# Substitutions in a nanobody designed against a phage protein

Target, a phage protein from bacteria: MSDTLFDEAMLREIVANQLSERNPPHTTATLLRLTMKGMSRDEATDYIVCALAAELMAMEADGAPFNLERYQGFLDTLPEMPWADDEE

Starting nanobody (VHH): QVQLVESGGALVQPGGSLRLSCAASGGSVRYFSMRWYRQAPGKEREWVAYIRPLPGSTSYEDSVKGRFTISRDDARNTVYLQMNSLKPEDTAVYYCAKKLNVASPDGDYSWGQGTQVTVSS

This is the structural model for those sequences.
Amino acid sequence: MSDTLFDEAMLREIVANQLSERNPPHTTATLLRLTMKGMSRDEATDYIVCALAAELMAMEADGAPFNLERYQGFLDTLPEMPWADDEE
Amino acid sequence: QVQLVESGGALVQPGGSLRLSCAASGGSVRYFSMRWYRQAPGKEREWVAYIRPLPGSTSYEDSVKGRFTISRDDARNTVYLQMNSLKPEDTAVYYCAKKLNVASPDGDYSWGQGTQVTVSS
């Protein structure tokens, strides 16, 4: 089997499951906030996928379990992505 | 997990152009900030450019602005660096990079092996 961890299809499936199960509820709240500001659902989902990717990368680097508080922090910055704008 | 393979480095004359490629596997480039760095002999590795995942906006180090363009092909999972008006000071090994720990200000990066660009008469 090819290594598909963090590919687009997998990331989008994880976000879809979070939304359908409302778990964590913060993901659904973020989708609503972004769409109320004028984003389409597809566009807002893409932004949420970016925040999920950031958390999964941090997990892998730290060797630690999924950190919900950190993920929620990333979600709260959307549509800004401070982690993507490293100035150094 | 994620592997980055740079290619396209060559010997070119000053004023020439070159397009570098960074093929990624094991993860989509679309959802990450992707970067180019370079390292000249005896110097520290320095940032050149990056492209944001959304909306795909770009940023450049001052000395390459207007000459270099970073871009991304999501379908091929590949990042490019188009280098125009090359100068001898652009001589370096060029590296594609993805940041591994976004929570750390100076966190680790995933690096390719690099591709040599030499600008010489």

The site combined a largely hydrophobic helical surface, including target V49, C50, A53 and M57, with acidic residues at D7, E8, D46 and the D85–E87 loop. All structures and effects on binding described here came from a structure prediction model, and none was measured experimentally. Numbering is sequential along each chain and follows no antibody scheme. Each variant was built from and compared with the template, the best design up to that point.

## R52Y and L100H

R52Y with L100H reduced predicted binding, and neither was kept. In the template, CDR2 residue R52 formed a salt bridge with target D85, while CDR3 residue L100 only grazed target M57 and A61. The variant could not be placed reliably, so its contacts offered no explanation.

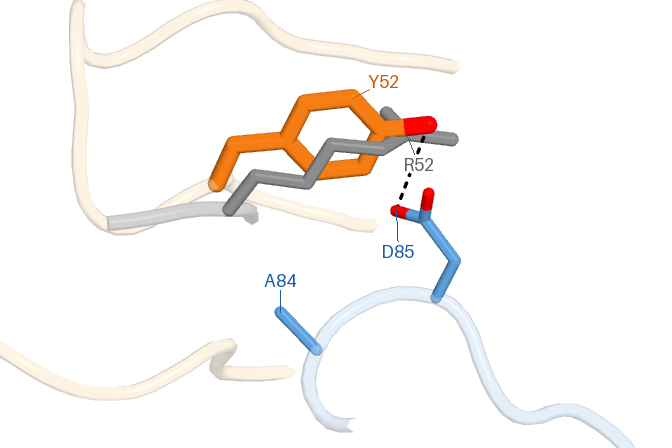
R52Y beside target A84 and D85, with the old side chain in gray, the new one in orange and target residues in blue. Each close-up shows one of several predicted models, with close polar atoms joined by dashes; the discussion ignores those that don't recur across predictions.

## R52M and N101M

Predicted binding was essentially unchanged by R52M and N101M, and the template was retained. Binder M52 gave up the salt bridge but lay against target A84 and D85. In CDR3, residue 101 exchanged contact with target A61 for M57 and A58. Either the salt bridge contributed little or the new contacts offset its loss.

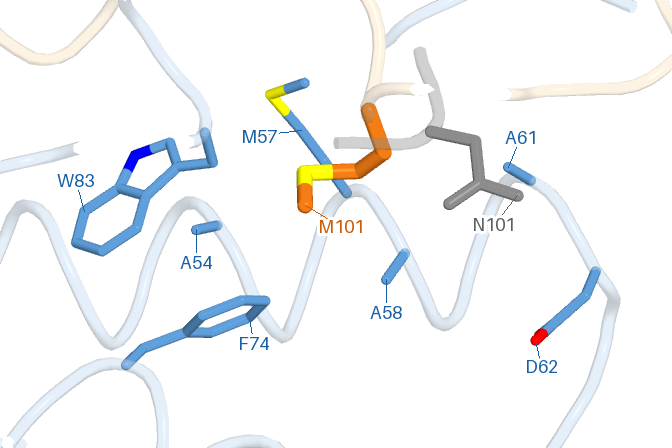
N101M among target residues including M57, A58 and A61.

## S28T and G107R

S28T and G107R improved predicted binding, and this variant became the template. In CDR1, where serine had made only marginal contact, T28 formed a backbone-to-backbone hydrogen bond with target F6 and rested against E8. In CDR3, R107 added a salt bridge to target E88, although binder Y31 lost its hydrogen bonds to target E8 and D46. Branched threonine may favor an extended backbone, and arginine complements the acidic tail, but their contributions were not separated.

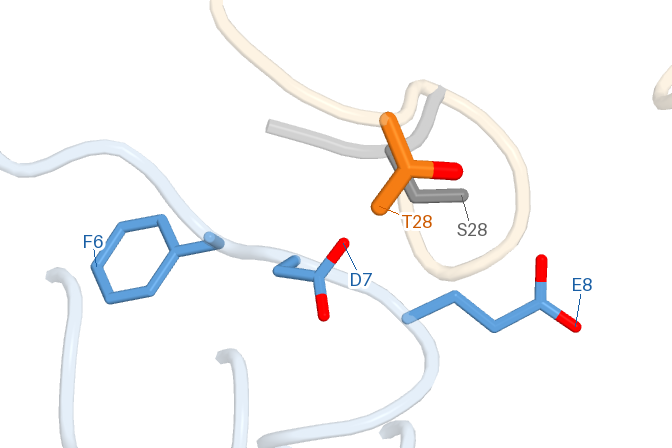
S28T with target F6, D7 and E8.

## G26L and R30L

The CDR1 pair G26L and R30L was expected to reduce affinity and was dropped. Binder L26 reached target L5, whereas glycine had no stable contact. Binder L30 still touched target E8 but lost the arginine's salt bridges to E8 and D46. Removing a positive charge between two acids plausibly cost more than the added packing returned.

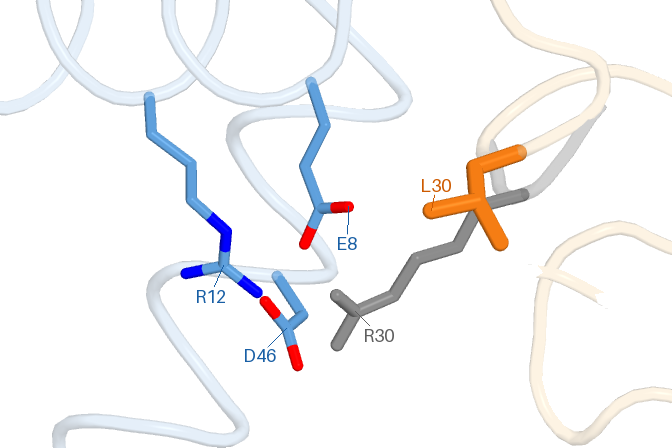
R30L with target E8, R12 and D46.

## F32Y and A103D

With F32Y and A103D, predicted binding was reduced, leaving the template in place. Binder Y32 kept the ring's contacts with target A53 and M57 and reached L5, but traded packing against F6 for a hydrogen bond to its backbone. Binder D103 lost alanine's faint contacts with target A58, R70 and F74. A hydroxyl in a hydrophobic patch or an extra negative charge near an acidic target could each have been responsible.

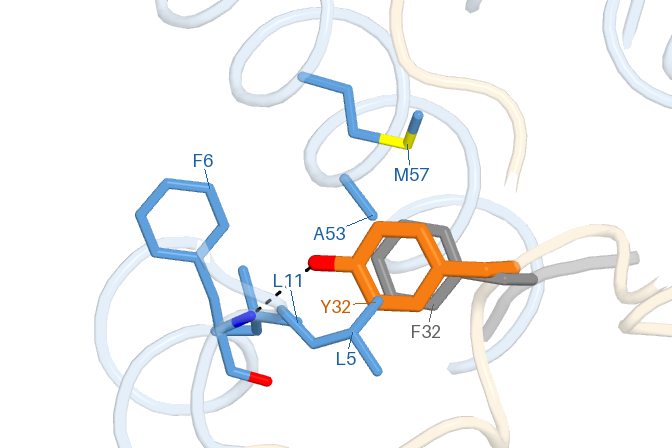
F32Y with target L5, F6, L11, A53 and M57.

## R35W

R35W alone improved predicted binding and was carried forward. Arginine had formed a salt bridge with target D86, and tryptophan packed against that residue instead. Binder R107 now paired with D86, while binder Y50 and K99 gained hydrogen bonds to the target backbone at D86 and D85, respectively. The broad indole ring may have supported the acidic loop in a position where other residues could engage it.

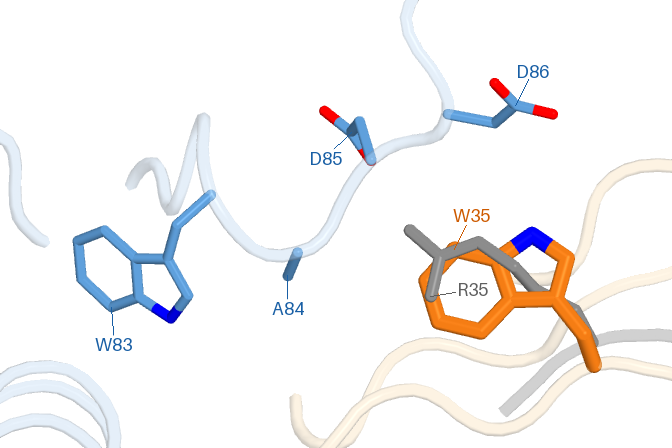
R35W beside target W83, A84, D85 and D86.

## R30G and L100P

R30G with L100P greatly reduced predicted binding and was discarded. Binder R30 had bridged target E8 and D46, while L100 had brushed M57 and A61. No reliable binding mode emerged for the variant. Lost charge pairing would fit the R30L result, although proline could also have distorted CDR3.

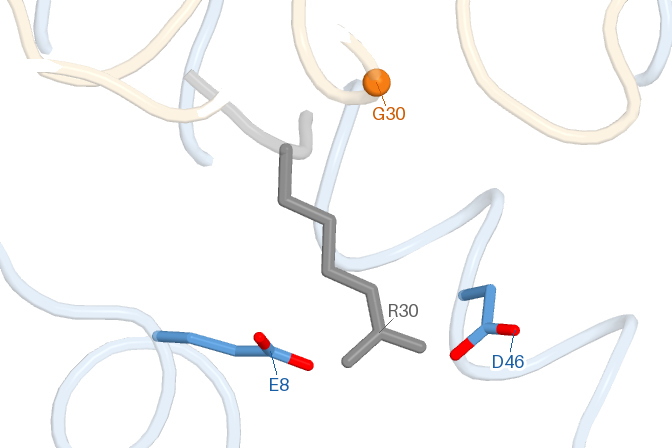
R30G with target E8 and D46.

## G26V and P55K

G26V and P55K were expected to enhance affinity, and both entered the template. Binder V26 settled against target D3, which glycine had scarcely reached. Nearby, binder G27 gained a hydrogen bond to target D7, and T28 and Y31 each gained one to E8. Binder K55 made only slight contact with target E43 and Y47. A better-seated CDR1, longer-range attraction from the lysine, or both could explain the gain.

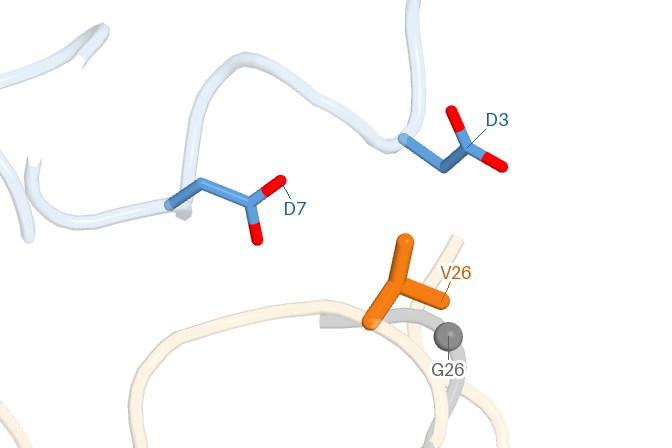
G26V with target D3 and D7.

## V26G and S33T

V26G with S33T left predicted binding about the same, so the template kept V26 and S33. Glycine lost the contact with target D3, while threonine reproduced serine's packing against target A84 and its hydrogen bond to that backbone. Unless threonine compensated, V26 was probably not the sole source of the preceding gain.

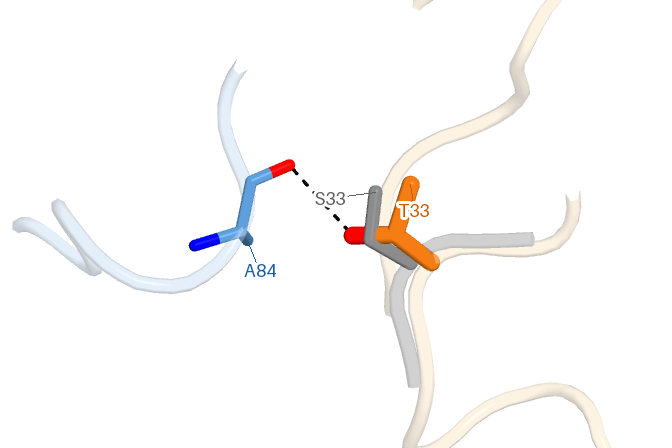
S33T beside target A84.

## T28L and K98M

Predicted binding fell with T28L and K98M, and the pair was not adopted. Binder L28 touched target F6, D7 and L11 but lacked the hydrogen bonds that T28 made to the F6 and E8 backbone. The nanobody shifted, and its G27 lost the bond to target D7. Binder residue 98 was peripheral in both designs, which pointed toward disruption of CDR1, though loss of the lysine's charge may also have mattered.

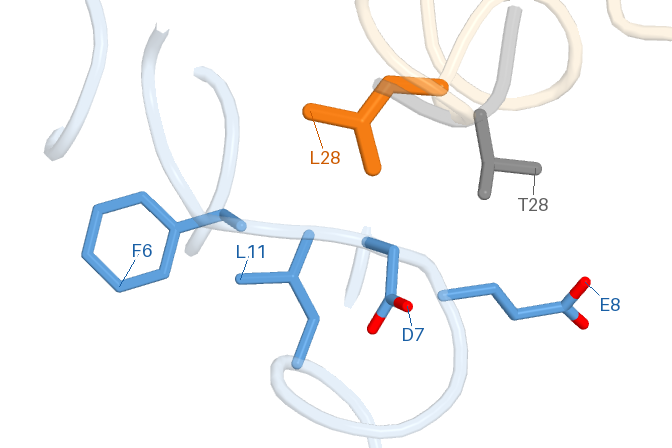
T28L with target F6, D7, E8 and L11.

## Y31G and W35Y

Y31G and W35Y sharply reduced predicted binding and were rejected. Binder Y31 had lain across target L11, V49 and C50 and hydrogen-bonded to E8 and D46, while W35 had rested on D86. The variant's placement was too uncertain to assign contacts. Removing the extensively packed ring at position 31 was a likely cause, but was not isolated from the change at 35.

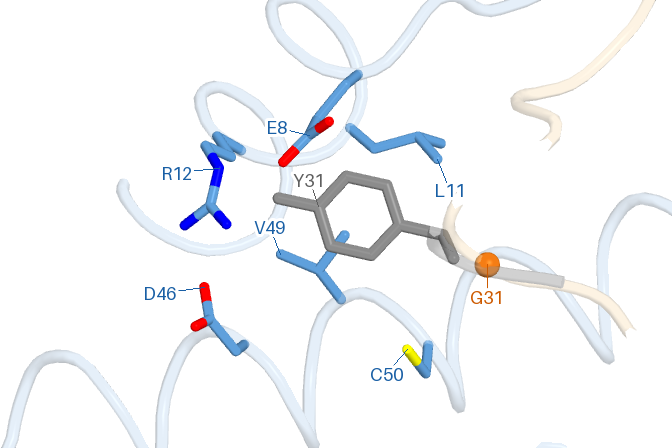
Y31G with target E8, L11, R12, D46, V49 and C50.

## T28K and W35Y

A large reduction in predicted binding also followed T28K with W35Y, and the template stood. Binder K28 retained contact with target E8 but lost the hydrogen bonds to the target backbone. The nanobody moved, and its L100 left target A54 and W83. Binder Y35 and Y109 gained hydrogen bonds to target D86, which evidently did not compensate. As with T28L, replacing threonine coincided with loss of the CDR1 backbone pairing, although W35Y may have shared the cost.

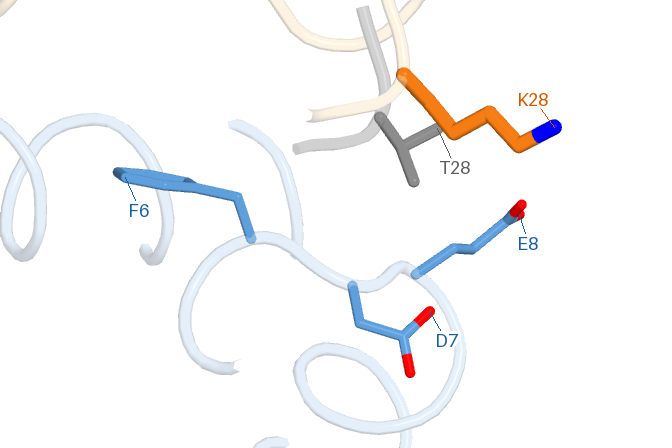
T28K with target F6, D7 and E8.

## L54S and Y109P

L54S and Y109P were expected to reduce affinity severely, and neither was retained. In CDR2, L54 had covered target D46, Y47 and C50, whereas CDR3 residue Y109 had hardly reached M57. No dependable complex was obtained. Small, polar serine may have left the helical surface uncovered, and proline may have disturbed the base of CDR3.

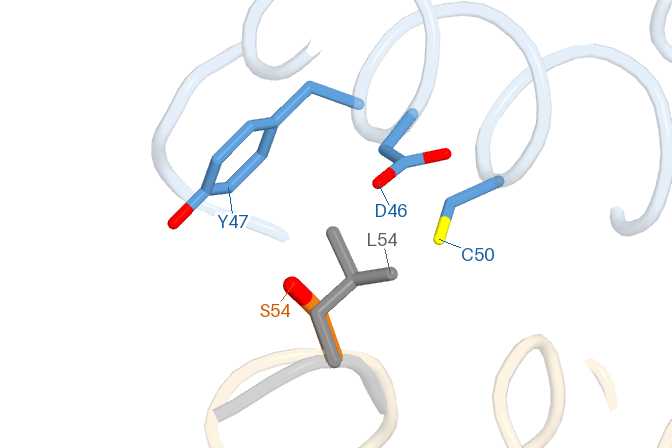
L54S with target D46, Y47 and C50, the variant superimposed on the template's pose.

## Y31M and S33I

Predicted binding was greatly reduced by Y31M with S33I, so both were set aside. Binder M31 still contacted target E8, V49 and C50, but without tyrosine's hydrogen bonds. Binder I33 touched target W83 and A84 but had no hydroxyl to bond to the A84 backbone, and the binding orientation shifted. Loss of the ring, a bulkier nonpolar residue at 33, or both may have displaced CDR1.

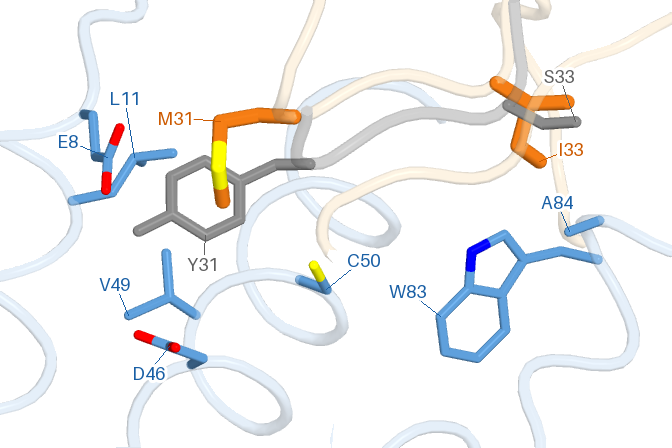
Y31M and S33I with target residues including E8, D46, V49, C50, W83 and A84.

## Y50A and P105G

Y50A with P105G had no clear effect on predicted binding and was not carried forward. Binder A50 lost the tyrosine's contacts with target D85 and D86, and residue 105 had no lasting contact in either form. CDR3 contacts were redistributed: L100 lost its packing, while N101, A103 and R107 reached target A61, R70 and E88, respectively. Y50 thus appeared dispensable in this setting.

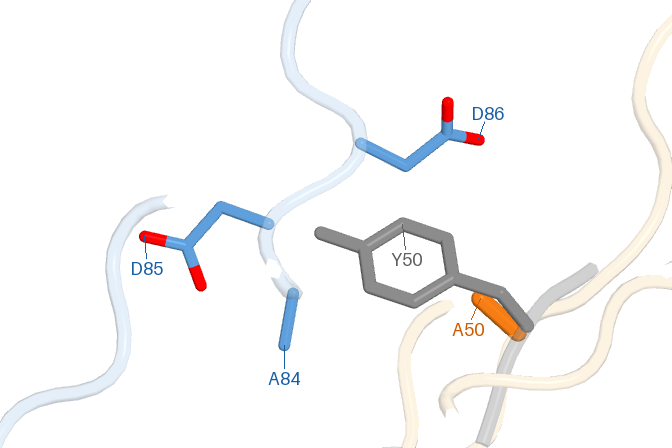
Y50A beside target A84, D85 and D86.

## Y31F

Predicted binding was effectively unchanged by Y31F, and the template kept tyrosine. Phenylalanine preserved packing against target E8, V49 and C50 while losing the hydrogen bonds to E8 and D46. The hydroxyl therefore seemed to add little. Together with the glycine and methionine variants, each of which carried a second substitution, this suggested that the aromatic ring was the important feature.

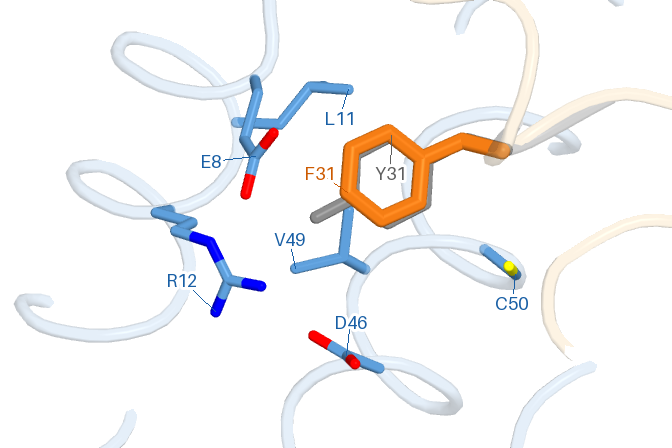
Y31F with target E8, L11, R12, D46, V49 and C50.

## The design combining G26V, S28T, R35W, P55K and G107R

The best design overall carried these five substitutions. Its predicted binding was greatly improved over the starting nanobody, and its interface was modelled with confidence.

Final sequence: QVQLVESGGALVQPGGSLRLSCAASVGTVRYFSMWWYRQAPGKEREWVAYIRPLKGSTSYEDSVKGRFTISRDDARNTVYLQMNSLKPEDTAVYYCAKKLNVASPDRDYSWGQGTQVTVSS

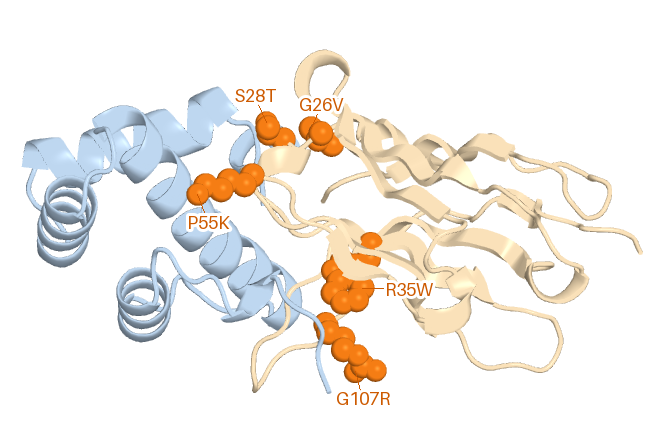
The final complex, with the target in pale blue, the binder in pale orange and side chains that differ from the start as orange spheres.

## What the predictions favor against this target

The predictions favored a CDR1 that pairs with the target backbone at F6–E8 and covers the adjacent helical surface. On the binder, this meant threonine at 28, arginine at 30 between target E8 and D46, tyrosine or phenylalanine at 31, phenylalanine at 32, and a small hydroxyl-bearing residue at 33 for the target A84 backbone. Tryptophan was preferred to arginine at 35, even opposite an aspartate. Binder L54, L100 and V102 supplied hydrophobic contact, and positive charges at 55 and 107 accompanied gains. Positions 26, 50 and 52 appeared more tolerant.

The changes to avoid, by the same predictions, were leucine or lysine at 28, loss of the charge at 30 or the ring at 31, isoleucine at 33, tyrosine in place of W35, serine at 54, and proline at 100 or 109. The pairs F32Y with A103D and R52Y with L100H were also disfavored. All of these cautions rest on paired substitutions, so they are less certain for any one position than the results for R35W and Y31F.